# Antibody Fv design against a bacterial catechol 2,3-dioxygenase-like lactoylglutathione lyase family enzyme

Target sequence: MLKKLMFVTIYVSDQDRALAFYTEKLGLEKVADNPGPDGRFLTVAASDRSVQIVLWPGDPGQGPVGVAPGPVFIESDDLRKEFDVLRSRGVRFVEPEPLDYAFGVRATALDPDGNRIELRQPKRG

Starting Fv, numbered sequentially along each chain: VH: QVQLQQPGSELVRPGASVKLSCKASGYTFTGLYMHWVKQRPGQGLEWIGNIQPYNGKTNYNEKFKRKATLTVDTSSNTAYMELSSLTSEDSAVYFCTVKQRKYWGQGTSVTVSS VL: DVVMTQTPLSLPVSLGDQASISCRSSQSIVDGFGYDALHWYLQKPGQSPKLLIYKADFRASGVPDRFSGSGSGTDFTLKISRVEAEDLGVYFCSQGLVVPVTFGGGTKLEIK

This is the structural model for those sequences.
């Protein structure tokens, strides 16, 4: 039986700059940070720690072979409030304001390498 | 395809310096660590160090910290290693390698001779 | 530094024989994903090393299936099921987990 998702990888050009963005700007927590000859094993997670995001050195925007790179999706409990908070921290967004859509509210943040981080507030009814 | 081009040989005098080049193609140069490895005739492989081309940060094997200086030129996709104060112990083949040491240059044979 | 110890240093064989090369690391080389950061290379005279096996048991692209890797933690083995003339040369193991990257001393596979 498949049980859980363990890791998702985001390719970054500078691991220290990426760590600062994901922790200081987005508010994620550093979970692992182990040195190595090809990069640090460096991970961050949201507060529930259900999935670790590996910030690994590589070509930004490299996704699965044969599929356009998709964003990493992170849930927010109040995205319109969070959007304002994140912009005040210097986070850039694709949209000028959060957008309503069929399944709730969405906005797209950009990390320092241009990787897309999609933030979503699900509908509650 | 990934390619690493190195000059074939260098003949240098003791006490001099030499700057070895490694020109990369077939991948995004700034995205991967570039590594350098030494092999003396009939001997094993020794890791010298690496460099992150995006920011120029380096890690050196302590044995080579005062011997080798690693740099990059991102405009030409070229990595460099300068070896200083050359002695006969520095006569060896020097390889560059990338992508967790999957792809290797053909090596530059350095001969230190009076 | 992580010491990589290869045995034997020389392995004389006849063509068609099975060959087995051992590599031992002085400490565990298991990475954060749970893979052993142990790699095997073949180097022929005048050439650069060629990657054969990565992460202990994954065959690199273009490497014949007569090559296989096994082991975990600190003890690793490279096996060649039927040695061919093109397989002759020096085999190296390497660990890629800890700086400095280190290599085994090599095993020369040669004709009896």
């Amino acid at each position: 039986m498949l049980k859980k998702l363990m890791f998702v990888t985001i390719y970054v050009s500078d691991q220290d700059r990426a760590l600062a963005f994901y922790t200081e700007k987005l508010g994620l927590e550093k979970v692992a940070d182990n040195p190595g000859p090809d990069g640090r094993f460096l991970t961050v997670a949201a507060s529930d720690r259900s999935v670790q995001i590996v910030l690994w050195p590589g070509d930004p925007g490299q996704g699965p072979v044969g599929v356009a790179p998709g964003p990493v999706f992170i849930e927010s409990d109040d995205l319109r409030k969070e959007f304002d908070v994140l912009r005040s921290r210097g986070v850039r967004f694709v949209e000028p304001e959060p957008l309503d859509y069929a399944f709730g509210v969405r906005a797209t943040a950009l990390d320092p390498d241009g990787n897309r981080i999609e933030l979503r507030q699900p509908k509650r009814g | 395809q990934v390619q690493l081009q190195q000059p074939g040989s260098e003949l240098v005098r003791p006490g001099a310096s030499v700057k070895l080049s490694c020109k990369a193609s077939g991948y995004t140069f700034t995205g991967l660590y570039m590594h350098w490895v030494k092999q003396r005739p009939g001997q094993g492989l020794e890791w010298i160090g690496n460099i992150q081309p995006y920011n120029g940060k380096t890690n050196y094997n302590e044995k080579f910290k005062r011997k080798a200086t690693l740099t990059v030129d991102t405009s030409s996709n070229t990595a460099y290693m300068e070896l200083s104060s050359l002695t006969s112990e520095d006569s060896a083949v020097y390889f560059c390698t990338v992508k967790q040491r999957k792809y290797w240059g053909q090596g530059t044979s350095v001969t230190v001779s009076s | 530094d992580v010491v990589m110890t290869q045995t034997p240093l020389s392995l004389p064989v006849s063509l068609g024989d099975q060959a087995s090369i051992s590599c031992r690391s002085s400490q565990s080389i298991v990475d954060g994903f749970g893979y052993d950061a142990l790699h095997w290379y073949l180097q022929k005279p005048g050439q650069s090393p060629k990657l054969l096996i990565y992460k202990a048991d994954f065959r690199a692209s273009g490497v014949p299936d007569r090559f296989s890797g096994s082991g975990s933690g600190t003890d690793f083995t490279l096996k060649i099921s039927r040695v061919e003339a093109e397989d002759l040369g020096v085999y190296f193991c390497s660990q890629g987990l800890v700086v400095p990257v280190t290599f085994g001393g090599g095993t020369k596979l040669e004709i009896k």

All structures and effects described here come from computational models, and none has been checked in the laboratory.

## CDR-H1 and CDR-L1

Step 1 introduced heavy-chain G31S/N55F, and predicted affinity was lower than for the starting design. G31 had formed a backbone-to-backbone hydrogen bond with target G58, while N55 had only grazed target D14. The variant could not be placed on the target with confidence, so its contacts offered no explanation. The starting design remained the baseline.

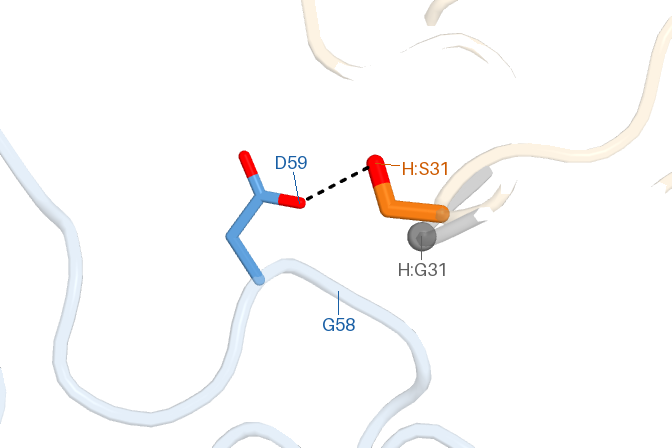
Heavy-chain G31S near target G58 and D59, with the old side chain in gray, the new one in orange and target residues in blue. The close-ups each come from a single predicted structure, whose polar contacts are dashed; the text goes by what most predictions agree on, which may be fewer bonds.

Step 2 combined heavy-chain Y27K/T28R with light-chain G34E, and the result was expected to be a stronger binder. Light-chain G34 had made no consistent contact, whereas the glutamate formed a salt bridge with target R120, hydrogen-bonded to Y101 and lay against Y101 and F103. On the heavy chain, K27 came just within reach of target Q62, and R28 gave up the threonine's hydrogen bond to D59.

The pose also shifted. Heavy-chain G31 lost its bond to target G58, but T30 gained a backbone hydrogen bond to D59, and L32 settled against G58 and V65. An acid suits a site beside an arginine, although the gain could not be separated from the CDR-H1 changes. This variant became the baseline.

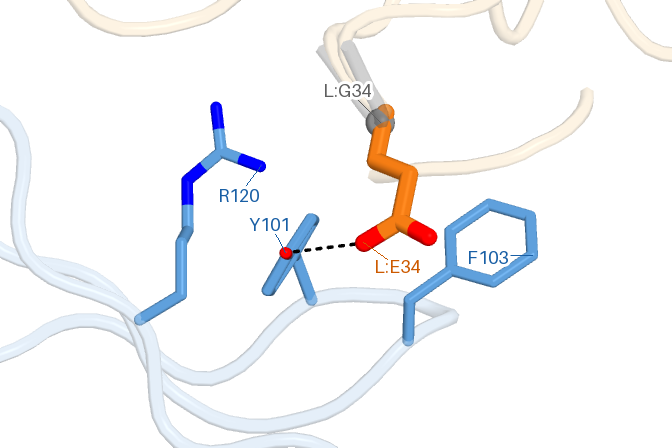
Light-chain G34E with target Y101, F103 and R120, the old binder being laid onto the new pose.

In step 3, heavy-chain K27S/Y33Q with light-chain G96F scored far below the baseline. Heavy-chain Y33 had rested on target D38 and G39, while K27 had brushed Q62 and light-chain G96 had brushed P37 and D38. No reliable pose emerged. Removing one ring from the P37–G39 loop while forcing another in beside it may have spoiled the fit, but that remained conjecture. The variant was discarded.

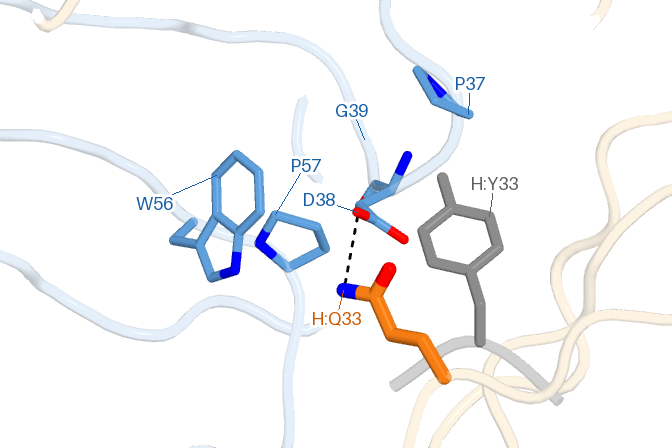
Heavy-chain Y33Q beside target P37, D38, G39, W56 and P57.

## CDR-H2 and the base of CDR-H3

Step 4 paired heavy-chain Y54G with light-chain G32L, and the predicted effect was negative. The tyrosine had covered target S13, D14 and R17 and hydrogen-bonded to R17, and glycine held none of these contacts. The new leucine reached target N34 and F41, and light-chain D31 and L97 also met F41. However, light-chain F33 left target W56 and E34 lost its bond to Y101. The added packing apparently did not cover the losses, and the baseline stayed.

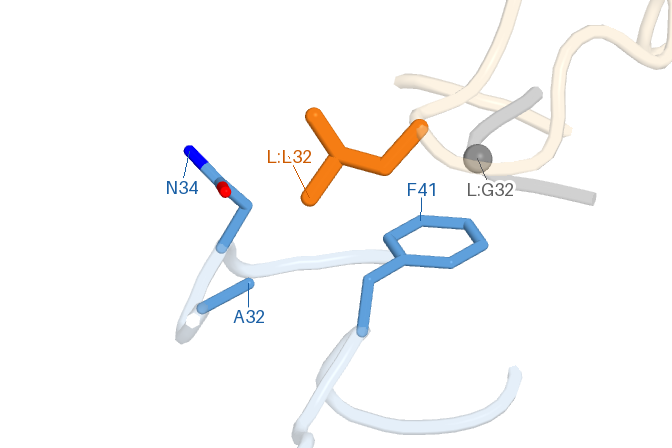
Light-chain G32L near target A32, N34 and F41.

In step 5, heavy-chain Y54V/K99G gave a much higher predicted affinity. Valine gave up target R17 but, unlike glycine, preserved the packing on S13 and D14. In CDR-H3, K99 had leaned on target V65 and G66, and its replacement only skimmed V65–V67. Neighboring residues engaged the same stretch: heavy-chain K27 packed against target Q62, R28 made a backbone hydrogen bond to it, and Y103 met G66.

Removing the lysine may have let this target loop sit closer, though neither substitution was tested alone. The bond from light-chain E34 to target Y101 disappeared again, so it was evidently dispensable. Both substitutions entered the baseline.

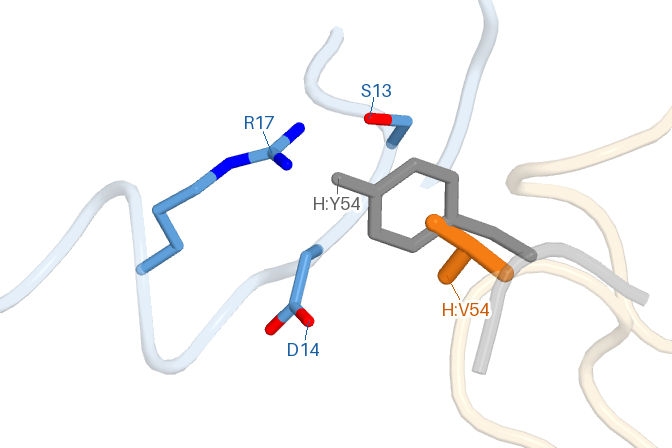
Heavy-chain Y54V beside target S13, D14 and R17.

Step 6, heavy-chain K27R/G99Y with light-chain L97R, was predicted to be severely damaging. Yet each new side chain made contacts. R27 added a hydrogen bond to target Q62, Y99 pressed against V65 and G66, and R97 bonded to the backbone of P35, which leucine had hardly reached. Meanwhile, heavy-chain L32 lost target V65 and Y103 lost G66, suggesting that bulk at position 99 displaced its neighbors. Nothing was kept.

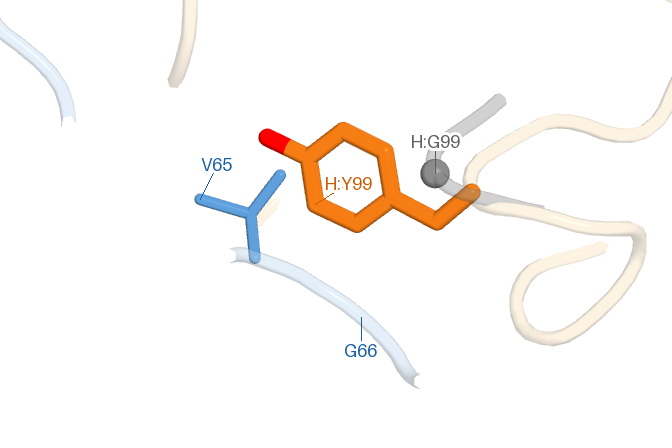
Heavy-chain G99Y against target V65 and G66.

In step 7, heavy-chain G99L with light-chain D57Q was expected to be a far weaker binder. The leucine made only a marginal contact with target D38. Heavy-chain L32 again lost target V65, and the hydrogen bonds from R28 to Q62 and from Q100 to the V67 backbone were broken. In CDR-L2, neutral glutamine packed on target L99 but forfeited the aspartate's salt bridge with R106. Either crowding or the missing charge could have been responsible, and both substitutions were dropped.

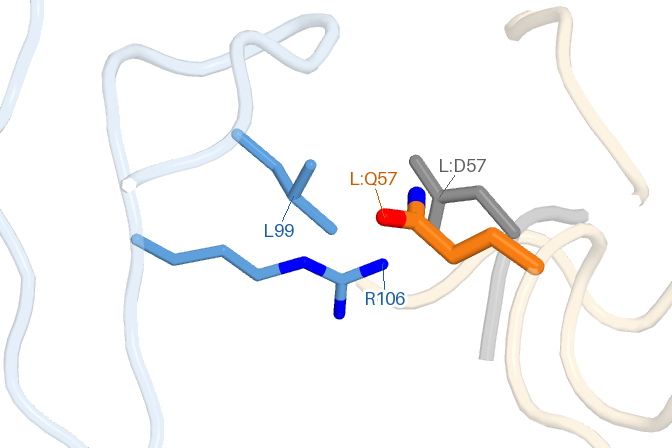
Light-chain D57Q near target L99 and R106.

## CDR-L2, CDR-H3 and the target's W56–A68 stretch

Step 8 brought heavy-chain R28K and light-chain F58S, and predicted affinity fell sharply. Lysine retained the backbone hydrogen bond to target Q62 and added packing on D59. Serine, however, scarcely reached target R106, against which the phenylalanine had rested, and light-chain Y35 lost its packing on Y101 and R120. An aromatic face complements arginine's flat, charged end, so losing the ring was the likelier cause. The baseline was unchanged.

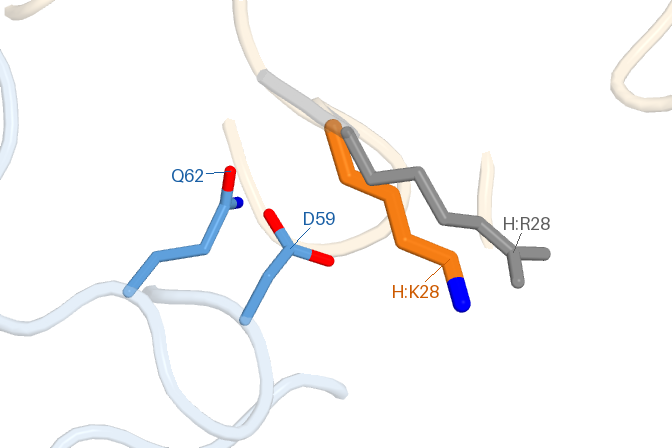
Heavy-chain R28K with target D59 and Q62.

In step 9, the predicted effect of heavy-chain Q100Y with light-chain Y54S was strongly negative. Q100 had packed on target D38, V67 and A68 and hydrogen-bonded to the backbone of the latter two. Tyrosine kept that packing and reached W56, but its hydrogen bonds went to W56 and the P57 backbone instead. The framework serine still touched target V67, although heavy-chain K102 no longer did. The glutamine's amide may have secured this loop in a way the ring could not. The pair was set aside.

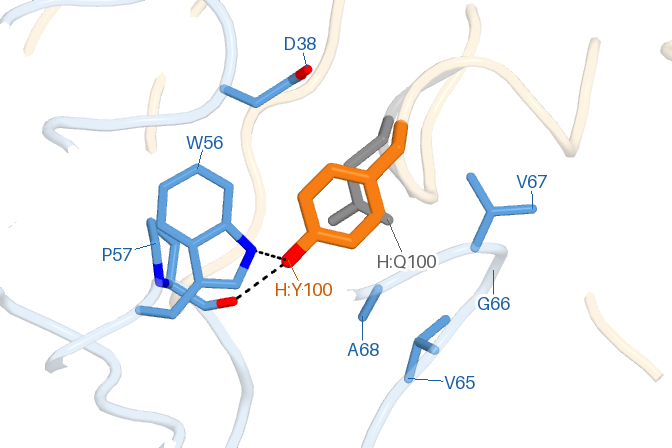
Heavy-chain Q100Y among target D38, W56, P57 and V65–A68.

Step 10, light-chain V30F/Y54K/G96R, scored well below the baseline, by a large margin. R96 formed a salt bridge with target D38, which glycine had barely approached. But the pose moved, F30 lost the valine's contact with target F103, and K54 lost the tyrosine's contact with V67. The heavy chain also gave up hydrogen bonds to target Q62 and V67. D38 already had a charged partner in heavy-chain R101, so a second may have offered little for the room it required. None of the three was retained.

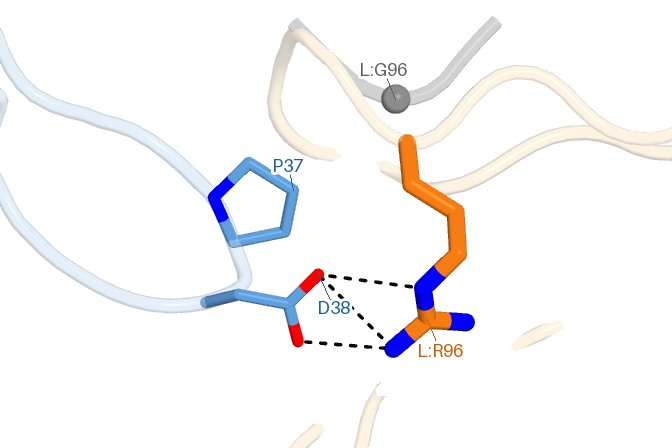
Light-chain G96R beside target P37 and D38.

## The aromatic residues of CDR-L1 and their partners across the interface

In step 11, heavy-chain T30D with light-chain F33R was expected to bind much more weakly. F33 had filled a hydrophobic patch of target F7, F41, V54, P69 and F73, with a backbone hydrogen bond to R120. Arginine, a poor chemical match for that surface, kept only F7 and F41.

Heavy-chain T30 had made two hydrogen bonds to target D59. The aspartate, possibly repelled by the like charge, lost both and merely grazed S13. The pose shifted and further CDR-H1 contacts with target D59 and Q62 vanished. With both sites disrupted, the blame could not be divided, and the variant was dropped.

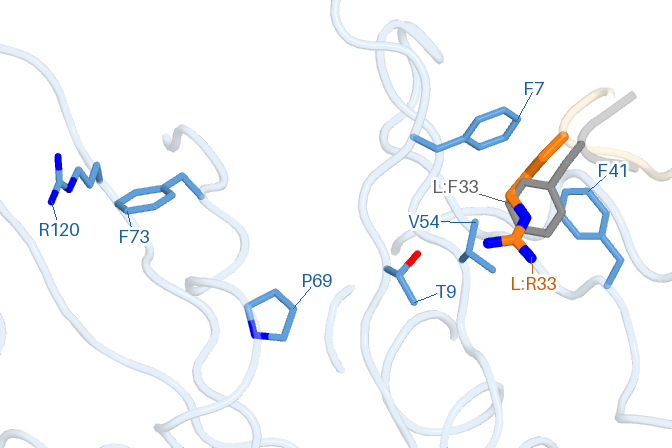
Light-chain F33R at the target patch of F7, F41, V54, P69 and F73, with T9 and R120 also drawn.

Step 12 made heavy-chain Y33P and light-chain D57E, and predicted affinity was lower. Proline still touched target D38 but lost G39. Glutamate preserved the salt bridge with target R106 and added packing there. Elsewhere, heavy-chain V54 lost target S13, and light-chain F33 and Y35 lost F7 and Y101, respectively. Since the charge pair survived, the proline seemed the more likely culprit, though this was not isolated. The baseline stood.

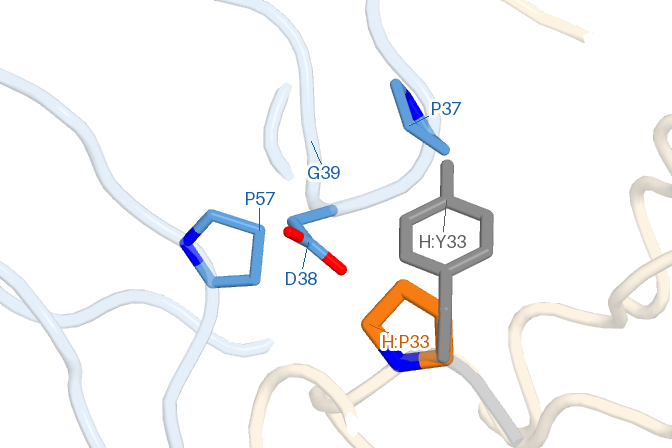
Heavy-chain Y33P near target P37, D38, G39 and P57.

In step 13, heavy-chain Q100F with light-chain Y35F was predicted to be damaging. Both substitutions removed polar groups. F100 added packing on target W56 but could not reproduce the glutamine's bonds to the V67 and A68 backbone. Light-chain Y35 had hydrogen-bonded to target E118 and R120 and packed on these, Y101 and F73. Without the hydroxyl, only F73 remained. Extra hydrophobic contact appeared a poor trade for these bonds, and neither substitution was kept.

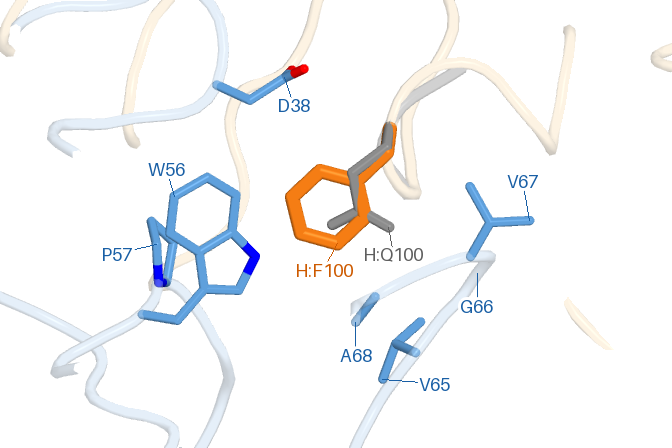
Heavy-chain Q100F with target D38, W56, P57 and V65–A68.

Step 14, light-chain A37S/F58H, was predicted to be advantageous. Position 37 had no consistent target contact before or after. Histidine kept a ring against target R106 and added a hydrogen bond to it. Light-chain Y35 lost target F73 but gained R106, D57 added a backbone hydrogen bond to R106, and framework S72 reached A102. A polar ring plausibly suited this arginine, although an indirect contribution from A37S could not be excluded. This variant became the baseline.

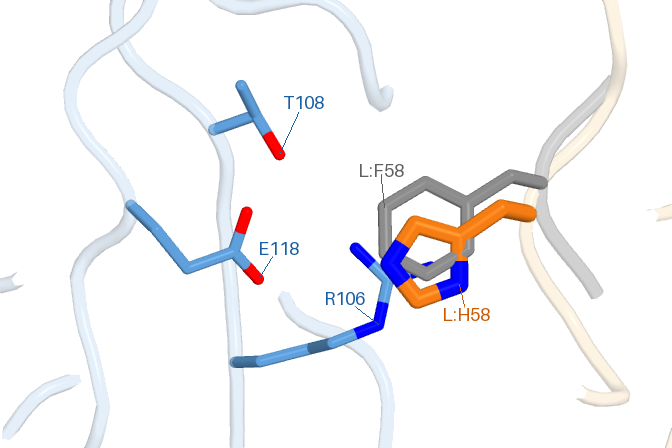
Light-chain F58H with target R106, T108 and E118.

## The resulting interface

The best design was that of step 14, carrying heavy-chain Y27K/T28R/Y54V/K99G and light-chain G34E/A37S/F58H. Its predicted affinity was far higher than at the start, and its interface was modelled with confidence.

Its sequence: VH: QVQLQQPGSELVRPGASVKLSCKASGKRFTGLYMHWVKQRPGQGLEWIGNIQPVNGKTNYNEKFKRKATLTVDTSSNTAYMELSSLTSEDSAVYFCTVGQRKYWGQGTSVTVSS VL: DVVMTQTPLSLPVSLGDQASISCRSSQSIVDGFEYDSLHWYLQKPGQSPKLLIYKADHRASGVPDRFSGSGSGTDFTLKISRVEAEDLGVYFCSQGLVVPVTFGGGTKLEIK

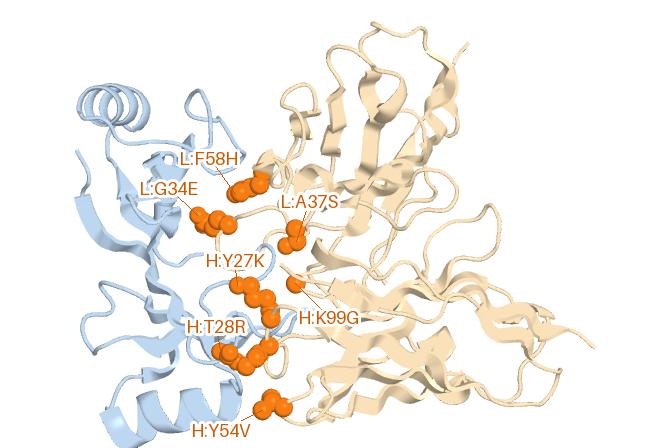
The whole final complex, with the target in pale blue, the binder in pale orange and side chains that differ from the start as orange spheres.

## What the predictions favored

Every step changed several residues, so these preferences remain inferences. On the light chain, the predictions favored a hydrophobic ring at position 33 for the target's F7/F41/F73 patch, and tyrosine at 35 for E118 and R120. Target R106 was best served by an acid at 57 and a ring at 58, preferably histidine. Light-chain E34 ended up packing on target F103, without its earlier polar contacts.

On the heavy chain, they favored T30 for hydrogen bonding to target D59, K27 and R28 beside Q62, and a compact valine at 54 against S13 and D14. Glycine at 99 left room for the target's V65–A68 loop, whose backbone Q100 could hydrogen-bond. Heavy-chain Y33, H35, N50 and R101 held target P37–G39 together with light-chain V99 and V101, while heavy-chain K57 paired with D16.

The predictions argued against bulk at heavy-chain 99 or light-chain 96, and against aromatic replacements for heavy-chain Q100. They also disfavored an acid facing target D59, a charge in the hydrophobic patch, and removal of the ring at heavy-chain 33 or light-chain 54 or 58. New contacts were generally a poor bargain when they cost established hydrogen bonds or packing nearby.